Side-chain changes in a minibinder against NFA_41430

The target was the UPF0102 protein NFA_41430 from Nocardia farcinica.

Target sequence: MASATILARVGDKQALGAHGEELAARFLRDAGMEIVARNWRCRYGELDLIARDAQTTAFVEVKTRRGLGFGTPAEAVTFTKRQRIRRLALLWLAEQDGPWQQIRFDVVSVLMTPGHRPVIDHLKAVF

Starting binder sequence: EKIYAVFLRARSRLRKHISATTDKAAAKKGIKDFVEFMTDYYNENDDKDNDQDDLDNFHKEYDADFIELLKVLQ

Computed backbone of the complex, before any changes:
């Protein structure tokens, strides 16, 4: 077992983001949502998580950060990023069969502090 | 050419396409083509010819069209 080596790799930017997305997906599933897609990609970009919350399809942006665990609220998604996510959502929706009754755009903030449990904050319908 | 002018032309073509078809698959394809075209244009077009008012008009009206496009996709 290379546990110390595994911990040293926690600083890897790629591994940090992937771990944050896994934690967000698990959090949403524990809250009763169904994960419909993860890391949906097209040539224009990527949607982090797409989940069903009852009759609503939520397009979820995952913001993962490392820090001291300050109680700072998750930063709002910028105007430009919101527009990109909306365009990507339309592209995804155009490929789907069947009717979509409602959609919304969520943020999940994942704060990872070494030696501490992750702090996860789910902000519904933020745009 | 300014992005807002390009957007207005592309939107006019999309609206004509949607009004000319009752086939939902064709409408979805038109919407997909429109979004891809505008995204490609926006990404390839630096802001050399666009001022802030032009960009604001584009973003405001493109966001407003989002709701109309969702209705077609439903």
């Amino acid at each position: 077992m290379a546990s110390a080596t595994i911990l040293a790799r926690v600083g890897d930017k790629q591994a940090l983001g992937a771990h944050g997305e896994e934690l967000a997906a698990r959090f949403l599933r524990d809250a009763g949502m169904e994960i419909v897609a993860r890391n949906w990609r097209c040539r224009y970009g990527e949607l982090d998580l797409i989940a069903r919350d009852a009759q609503t399809t939520a397009f979820v942006e995952v913001k993962t950060r490392r820090g001291l665990g300050f109680g700072t609220p998750a930063e709002a998604v910028t105007f430009t990023k919101r527009q990109r996510i909306r365009r990507l959502a339309l592209l995804w929706l155009a490929e789907q069969d069947g009717p979509w009754q409602q959609i919304r755009f969520d943020v999940v903030s994942v704060l990872m502090t070494p030696g501490h449990r992750p702090v996860i904050d789910h902000l519904k319908a933020v745009f | 050419e300014k992005i807002y002018a390009v957007f207005l032309r592309a939107r006019s073509r999309l609206r004509k396409h949607i009004s000319a078809t009752t086939d939902k698959a064709a409408a979805k394809k038109g919407i997909k083509d429109f979004v891809e075209f505008m995204t490609d244009y926006y990404n390839e077009n630096d802001d050399k010819d666009n001022d802030q008012d032009d960009l604001d008009n584009f973003h405001k009206e493109y966001d407003a069209d989002f709701i109309e496009l969702l209705k077609v996709l439903q």

All structures and shifts in binding described here were predicted by computation, and none was checked by experiment.

The first mutant carried Lys32Met in the binder's second helix, where the lysine lay against target Leu91 and formed a salt bridge with target Glu95. Predicted binding was weaker than for the starting design, and the change was dropped. Methionine touched target Leu91 and Ala94, but this nonpolar contact apparently did not repay the loss of the positive charge.

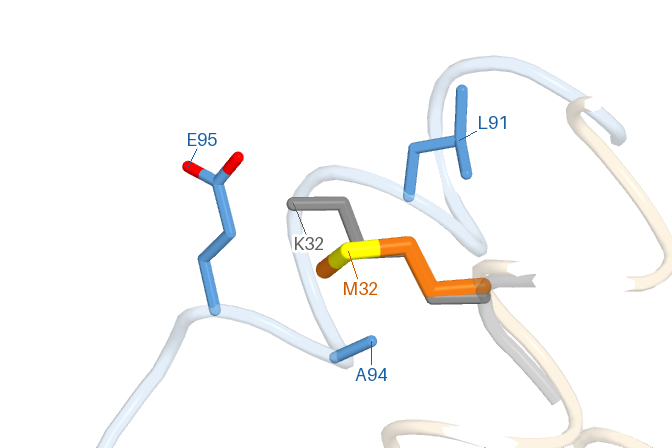
Binder change Lys32Met beside target Leu91, Ala94 and Glu95, with the old side chain gray, the new one orange and target residues blue. Here and below, any dashes link polar atoms that lie close in one sampled model; some don't hold up in repeat predictions, and the text doesn't count them.

Asp65Phe replaced a third-helix aspartate that had no lasting contact with the target. Predicted binding became much stronger, making this the best design so far. The phenylalanine did not engage the target either, although a hydrogen bond to target Gln83 passed from binder His59 to binder Asp63. The contacts do not explain so large a gain; the ring may have improved packing within the binder.

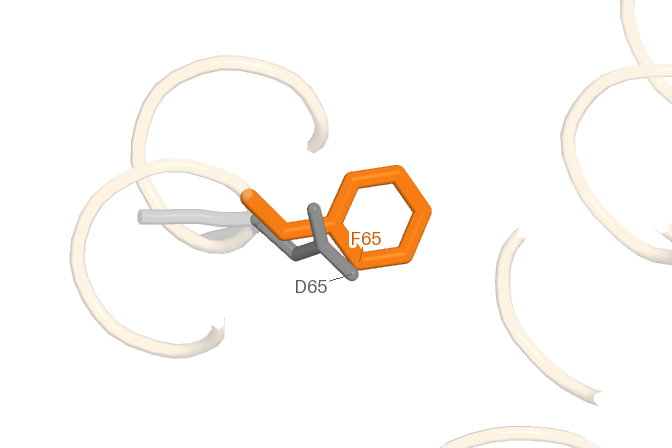
Binder change Asp65Phe, with no target residue near enough to draw.

With Phe65 in place, His59Tyr altered a third-helix residue that rested on target Phe79. The mutant had much weaker predicted binding and was set aside. Tyrosine touched both Phe79 and Gln83 of the target, so lost contact was not the evident cause. The site may suit the size and hydrogen-bonding pattern of the histidine ring.

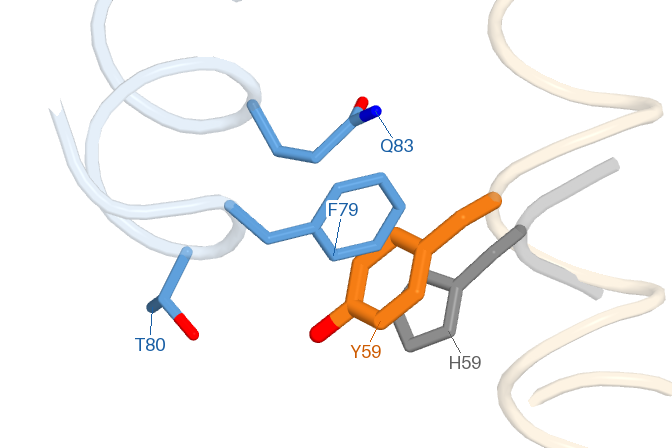
Binder change His59Tyr with target Phe79, Thr80 and Gln83.

Lys32Thr returned to the second-helix lysine, which in the best design so far leaned on target Leu91. Predicted binding was much weaker, so lysine stayed. Threonine still reached Leu91, but hydrogen bonds from binder Asp40 to target Tyr44 and from binder Gln74 to the backbone of target Gln101 disappeared. Removing the charge probably hurt, and threonine, which branches close to the backbone, may also have unsettled the helix.

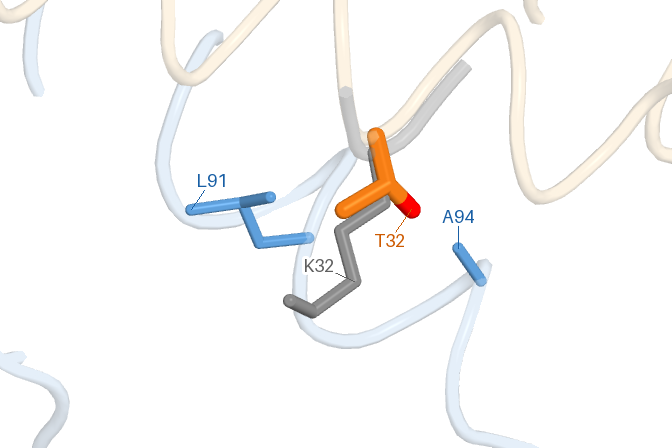
Binder change Lys32Thr near target Leu91 and Ala94.

In the first helix, Ile18Leu exchanged a residue with no persistent target contact for its isomer. Predicted binding was stronger, and Leu18 joined Phe65 in the best design so far. Leucine also stayed off the interface, but binder His59 regained hydrogen bonding to target Gln83, while binder Asp63 took its place against target Phe79. Leucine generally favors helices more than isoleucine does, so the benefit may have come through the binder's own fold.

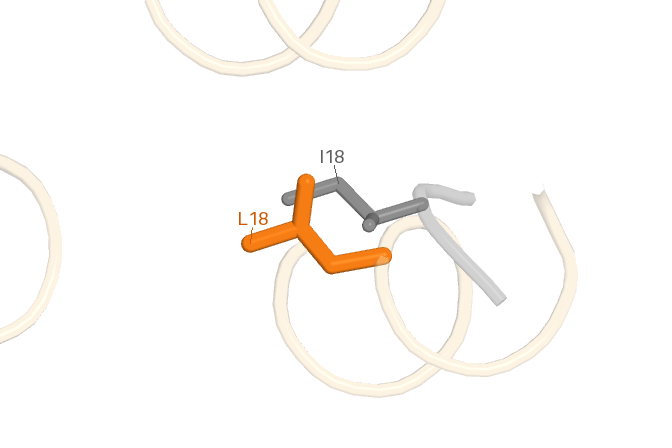
Binder change Ile18Leu, with no target residue within drawing distance.

The next mutant, Gln52Glu, put a negative charge on a third-helix position where glutamine made no regular contact with the target. It gave weaker predicted binding and was not kept. Glutamate formed no lasting contact, and the rest of the interface was unchanged, leaving the result without a clear structural explanation.

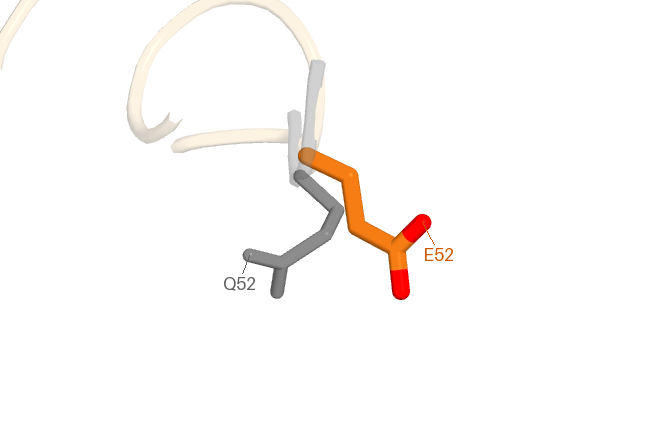
Binder change Gln52Glu, with the old binder overlaid on the new pose and no target residue close enough to show.

Glu36His changed a second-helix glutamate that sat against target Tyr44. Predicted binding was far weaker than for the best design so far. Histidine kept that contact, added a hydrogen bond to Tyr44 and reached target Leu91, yet these gains were not enough. The glutamate had paired with target Arg43 in the starting design, which suggests that its negative charge mattered here, and it was retained.

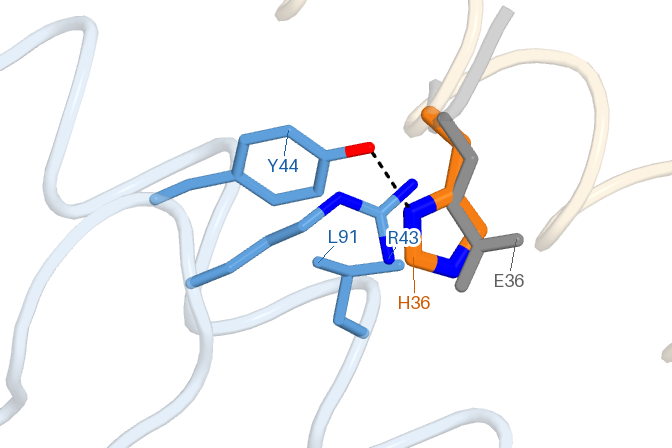
Binder change Glu36His among target Arg43, Tyr44 and Leu91.

Binder Asp63, in the third helix, touched target Phe79 and Gln83 and formed a salt bridge with target Arg86. The change Asp63Trp made predicted binding much weaker and was discarded. Tryptophan lay against target Arg86 and Phe105, but the salt bridge was gone, as was the hydrogen bonding between binder His59 and target Gln83. A bulky neutral ring seems to have disrupted a group of polar interactions that the small acid supported.

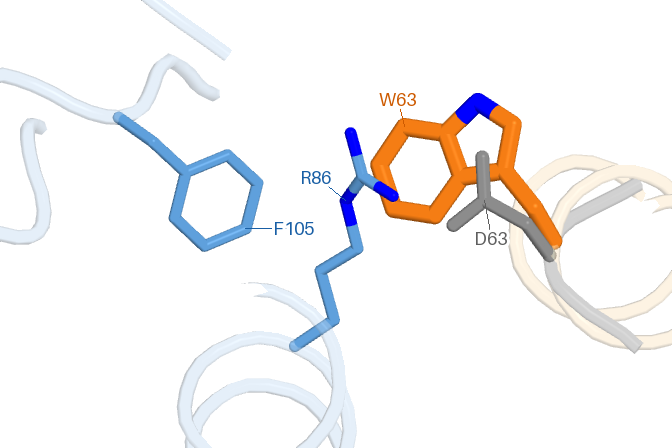
Binder change Asp63Trp with target Arg86 and Phe105, the old binder overlaid on the new pose.

His59Ser shortened the binder histidine, which by now was hydrogen bonded to target Gln83 through both side chain and backbone. Much weaker predicted binding followed, and histidine remained. Serine touched target Phe79 and preserved the backbone bond, but the side-chain bond was lost. Since the larger tyrosine had also fared badly, the position appeared to need histidine's particular reach and shape.

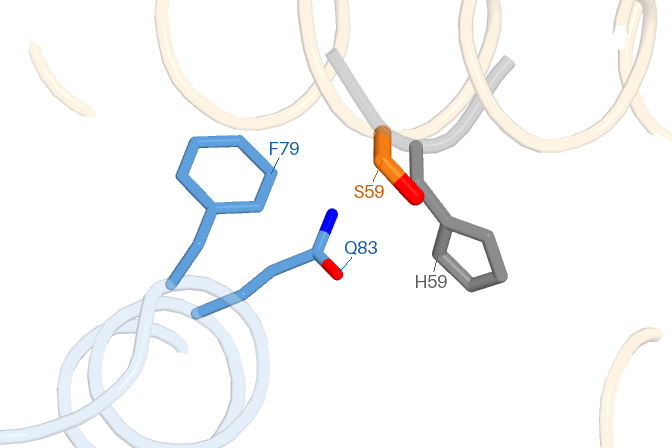
Binder change His59Ser beside target Phe79 and Gln83.

Glu36Phe placed a nonpolar ring where the binder glutamate met target Tyr44. This mutant was predicted to bind much more weakly and was rejected. Phenylalanine contacted target Tyr44 and Leu91, much as histidine had. Both rings widened the contact while removing the acid, which supports the inference that a negative charge near target Arg43 was worth more than extra packing.

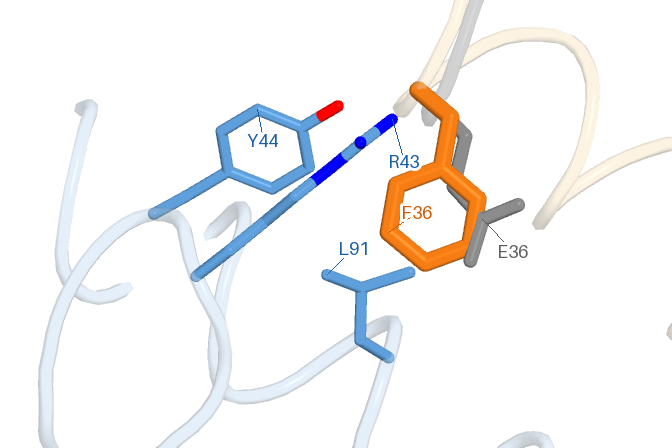
Binder change Glu36Phe with target Arg43, Tyr44 and Leu91.

Earlier in the second helix, Lys28Leu replaced a lysine that lay across target Ala94 and donated a hydrogen bond to the backbone of target Gln96. Predicted binding turned out much weaker, so the lysine was kept. Leucine touched target Ala94 and Trp100 but had no polar tip to offer the backbone. Lysine probably suited the site because its carbon chain could pack while its amine anchored the helix to a target loop.

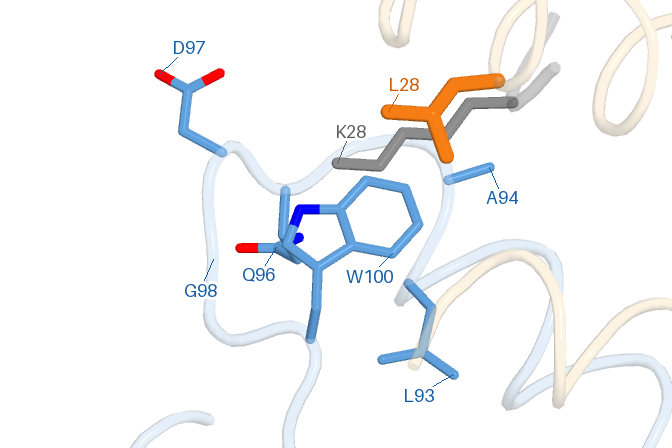
Binder change Lys28Leu with nearby target residues, including Ala94, Gln96 and Trp100.

Leu73Ile moved the branch point of a third-helix side chain that contacted target Leu93. The result was much weaker predicted binding, and the change was abandoned. Isoleucine still met Leu93, but farther along the helix binder Asp63 lost touch with target Phe79 and Gln83, and binder His59 lost its backbone bond to Gln83. The altered shape may have shifted how the whole helix sat on the target.

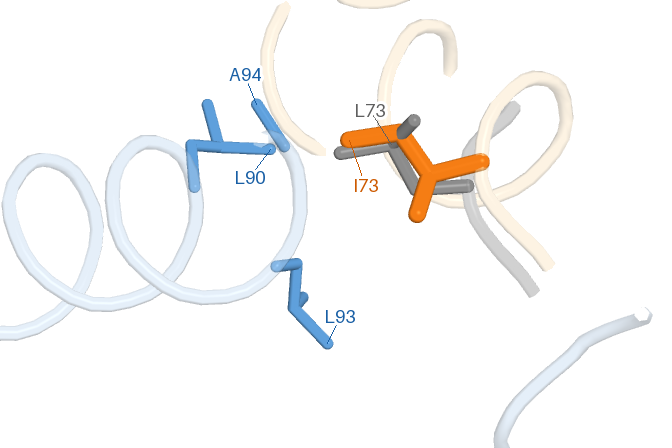
Binder change Leu73Ile near target Leu90, Leu93 and Ala94.

Thr39Tyr enlarged a second-helix residue that rested against target Tyr44. Predicted binding was about the same, and the best design so far kept threonine. Tyrosine reached target Tyr44, Arg87 and Leu88 and hydrogen bonded to the backbone of target Arg84. Meanwhile, binder Asp63 came away from target Phe79 and Gln83, so gains in one place may have been offset by losses in another.

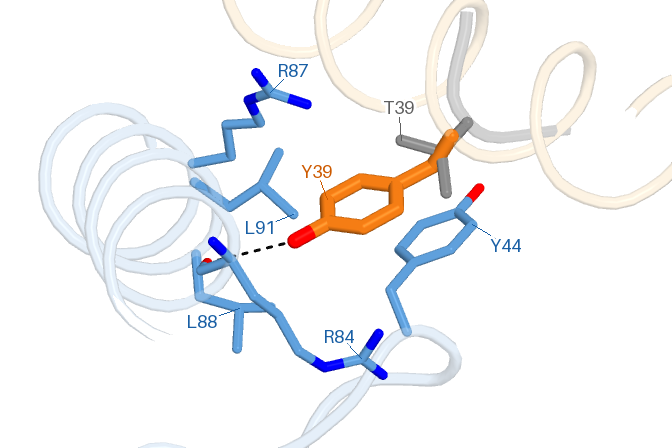
Binder change Thr39Tyr among target Tyr44, Arg84, Arg87, Leu88 and Leu91.

Asp63Tyr revisited the binder aspartate that paired with target Arg86 and touched target Phe79 and Gln83. Predicted binding was far weaker, and aspartate stayed. Tyrosine contacted only Arg86, without a salt bridge, while binder Phe66 parted from target Gln83 and Arg87. As with tryptophan, laying a ring against the arginine seemed a poor substitute for a compact opposite charge.

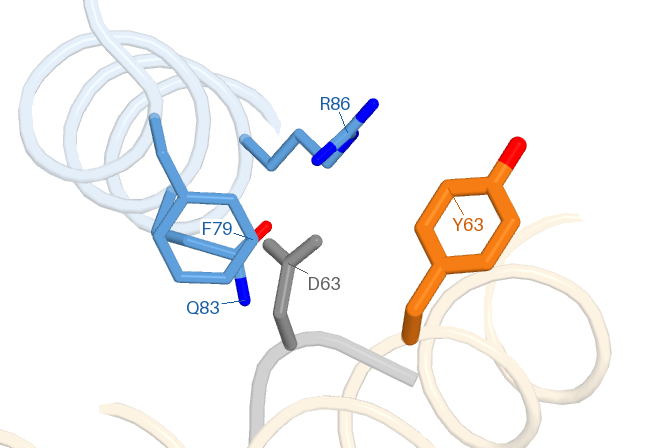
Binder change Asp63Tyr beside target Phe79, Gln83 and Arg86.

Lys32Arg exchanged one basic residue for another at a binder position that now only grazed target Leu91, Ala94 and Glu95. It left predicted binding essentially unchanged and was not carried forward. Arginine made the same faint contacts. Taken with the methionine and threonine mutants, this suggested that a long, positive side chain near target Glu95 was useful even without a persistent salt bridge.

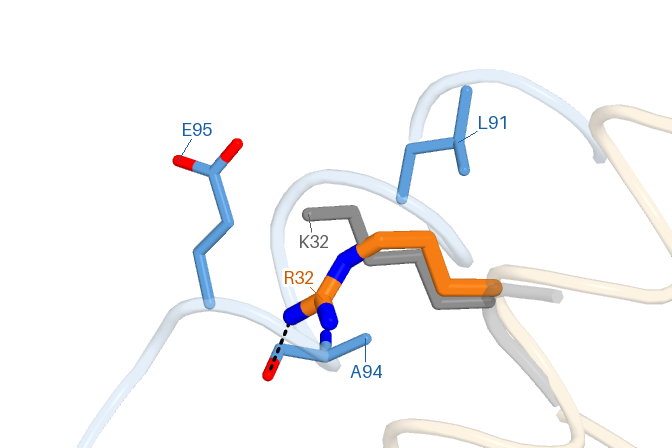
Binder change Lys32Arg with target Leu91, Ala94 and Glu95.

Ala27Ile added bulk to a second-helix position where alanine had no stable contact with the target. Stronger predicted binding made this mutant the best design so far, with Ile27 alongside Leu18 and Phe65. Isoleucine reached Trp100 in a target loop, and the other contacts held. The likely benefit was that it covered part of a nonpolar ring without sacrificing any polar interaction.

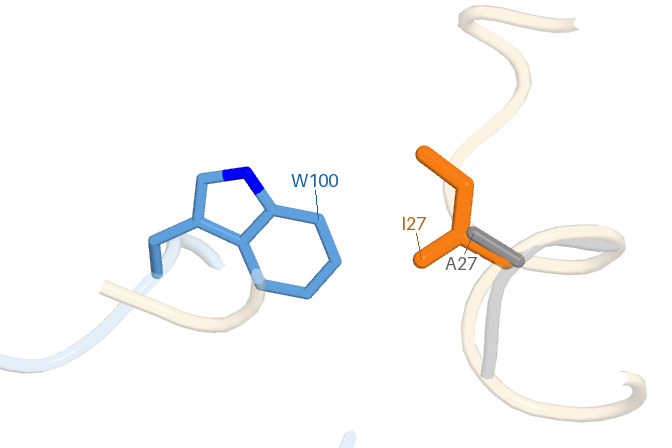
Binder change Ala27Ile next to target Trp100.

At the binder's C-terminus, Gln74Ser shortened a glutamine that touched target Gln102 and Ile103 and hydrogen bonded to the Ile103 backbone. Predicted binding was weaker, so glutamine was retained. Serine merely brushed target Trp100, Gln101 and Gln102. Although its hydroxyl can form hydrogen bonds, it was probably too short to reach the target strand.

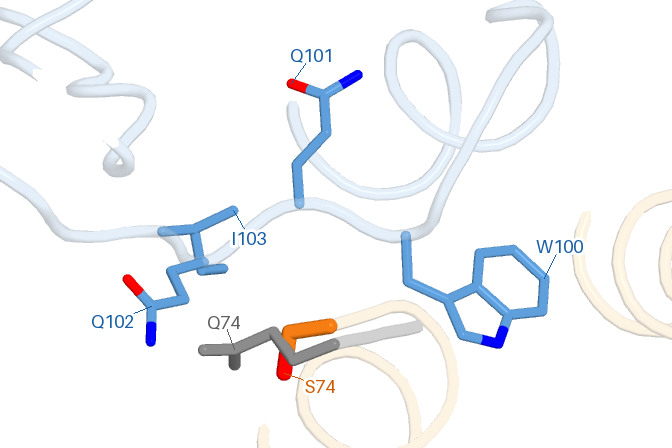
Binder change Gln74Ser near target Trp100, Gln101, Gln102 and Ile103.

Gln74Met replaced the same glutamine, bonded to the backbone of target Ile103, with a nonpolar side chain of similar length. This too gave weaker predicted binding and was dropped. Methionine settled against target Trp100 and Gln101, and the hydrogen bond was lost. Serine offered polarity without length and methionine length without polarity, so the site seemed to call for both.

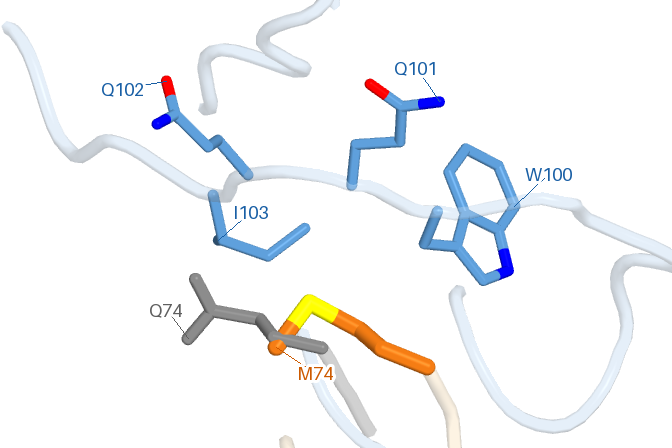
Binder change Gln74Met with target Trp100, Gln101, Gln102 and Ile103.

The best design overall combined Ile18Leu, Ala27Ile and Asp65Phe. Its predicted binding was much stronger than that of the starting design, and its interface was modelled with confidence.

Final binder sequence: EKIYAVFLRARSRLRKHLSATTDKAAIKKGIKDFVEFMTDYYNENDDKDNDQDDLDNFHKEYDAFFIELLKVLQ

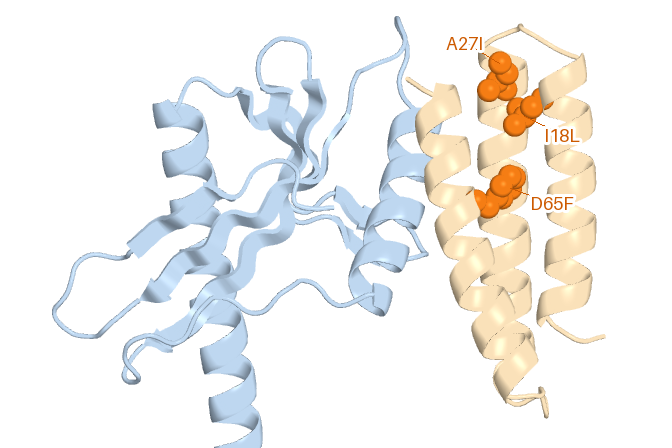
The final complex, with the target pale blue, the binder pale orange and side chains that differ from the start shown as orange spheres.

Against this target, the predictions favored two helices presenting a nonpolar center with polar partners around it. In the center, binder Ile31, Val35, Phe66, Leu69 and Leu70 gathered around target Leu90, although none of these was varied. Beside them, leucine was preferred to isoleucine at binder position 73, against target Leu93, and isoleucine to alanine at position 27, against target Trp100. Away from the contact surface, binder Phe65 and Leu18 helped, possibly by supporting the fold, and glutamine did better than glutamate at position 52.

Around the edge, the predictions favored acids at binder positions 36 and 63, near target Arg43 and Arg86 respectively, and lysine or arginine at position 32, near target Glu95. They also favored hydrogen-bonding side chains of suitable reach: binder Lys28 for the backbone of target Gln96, binder His59 for target Gln83, and binder Gln74 for the backbone of target Ile103. The changes to avoid were those that traded these charged or polar residues for shorter, nonpolar or bulky aromatic ones, which weakened predicted binding even when the new side chain touched more of the target.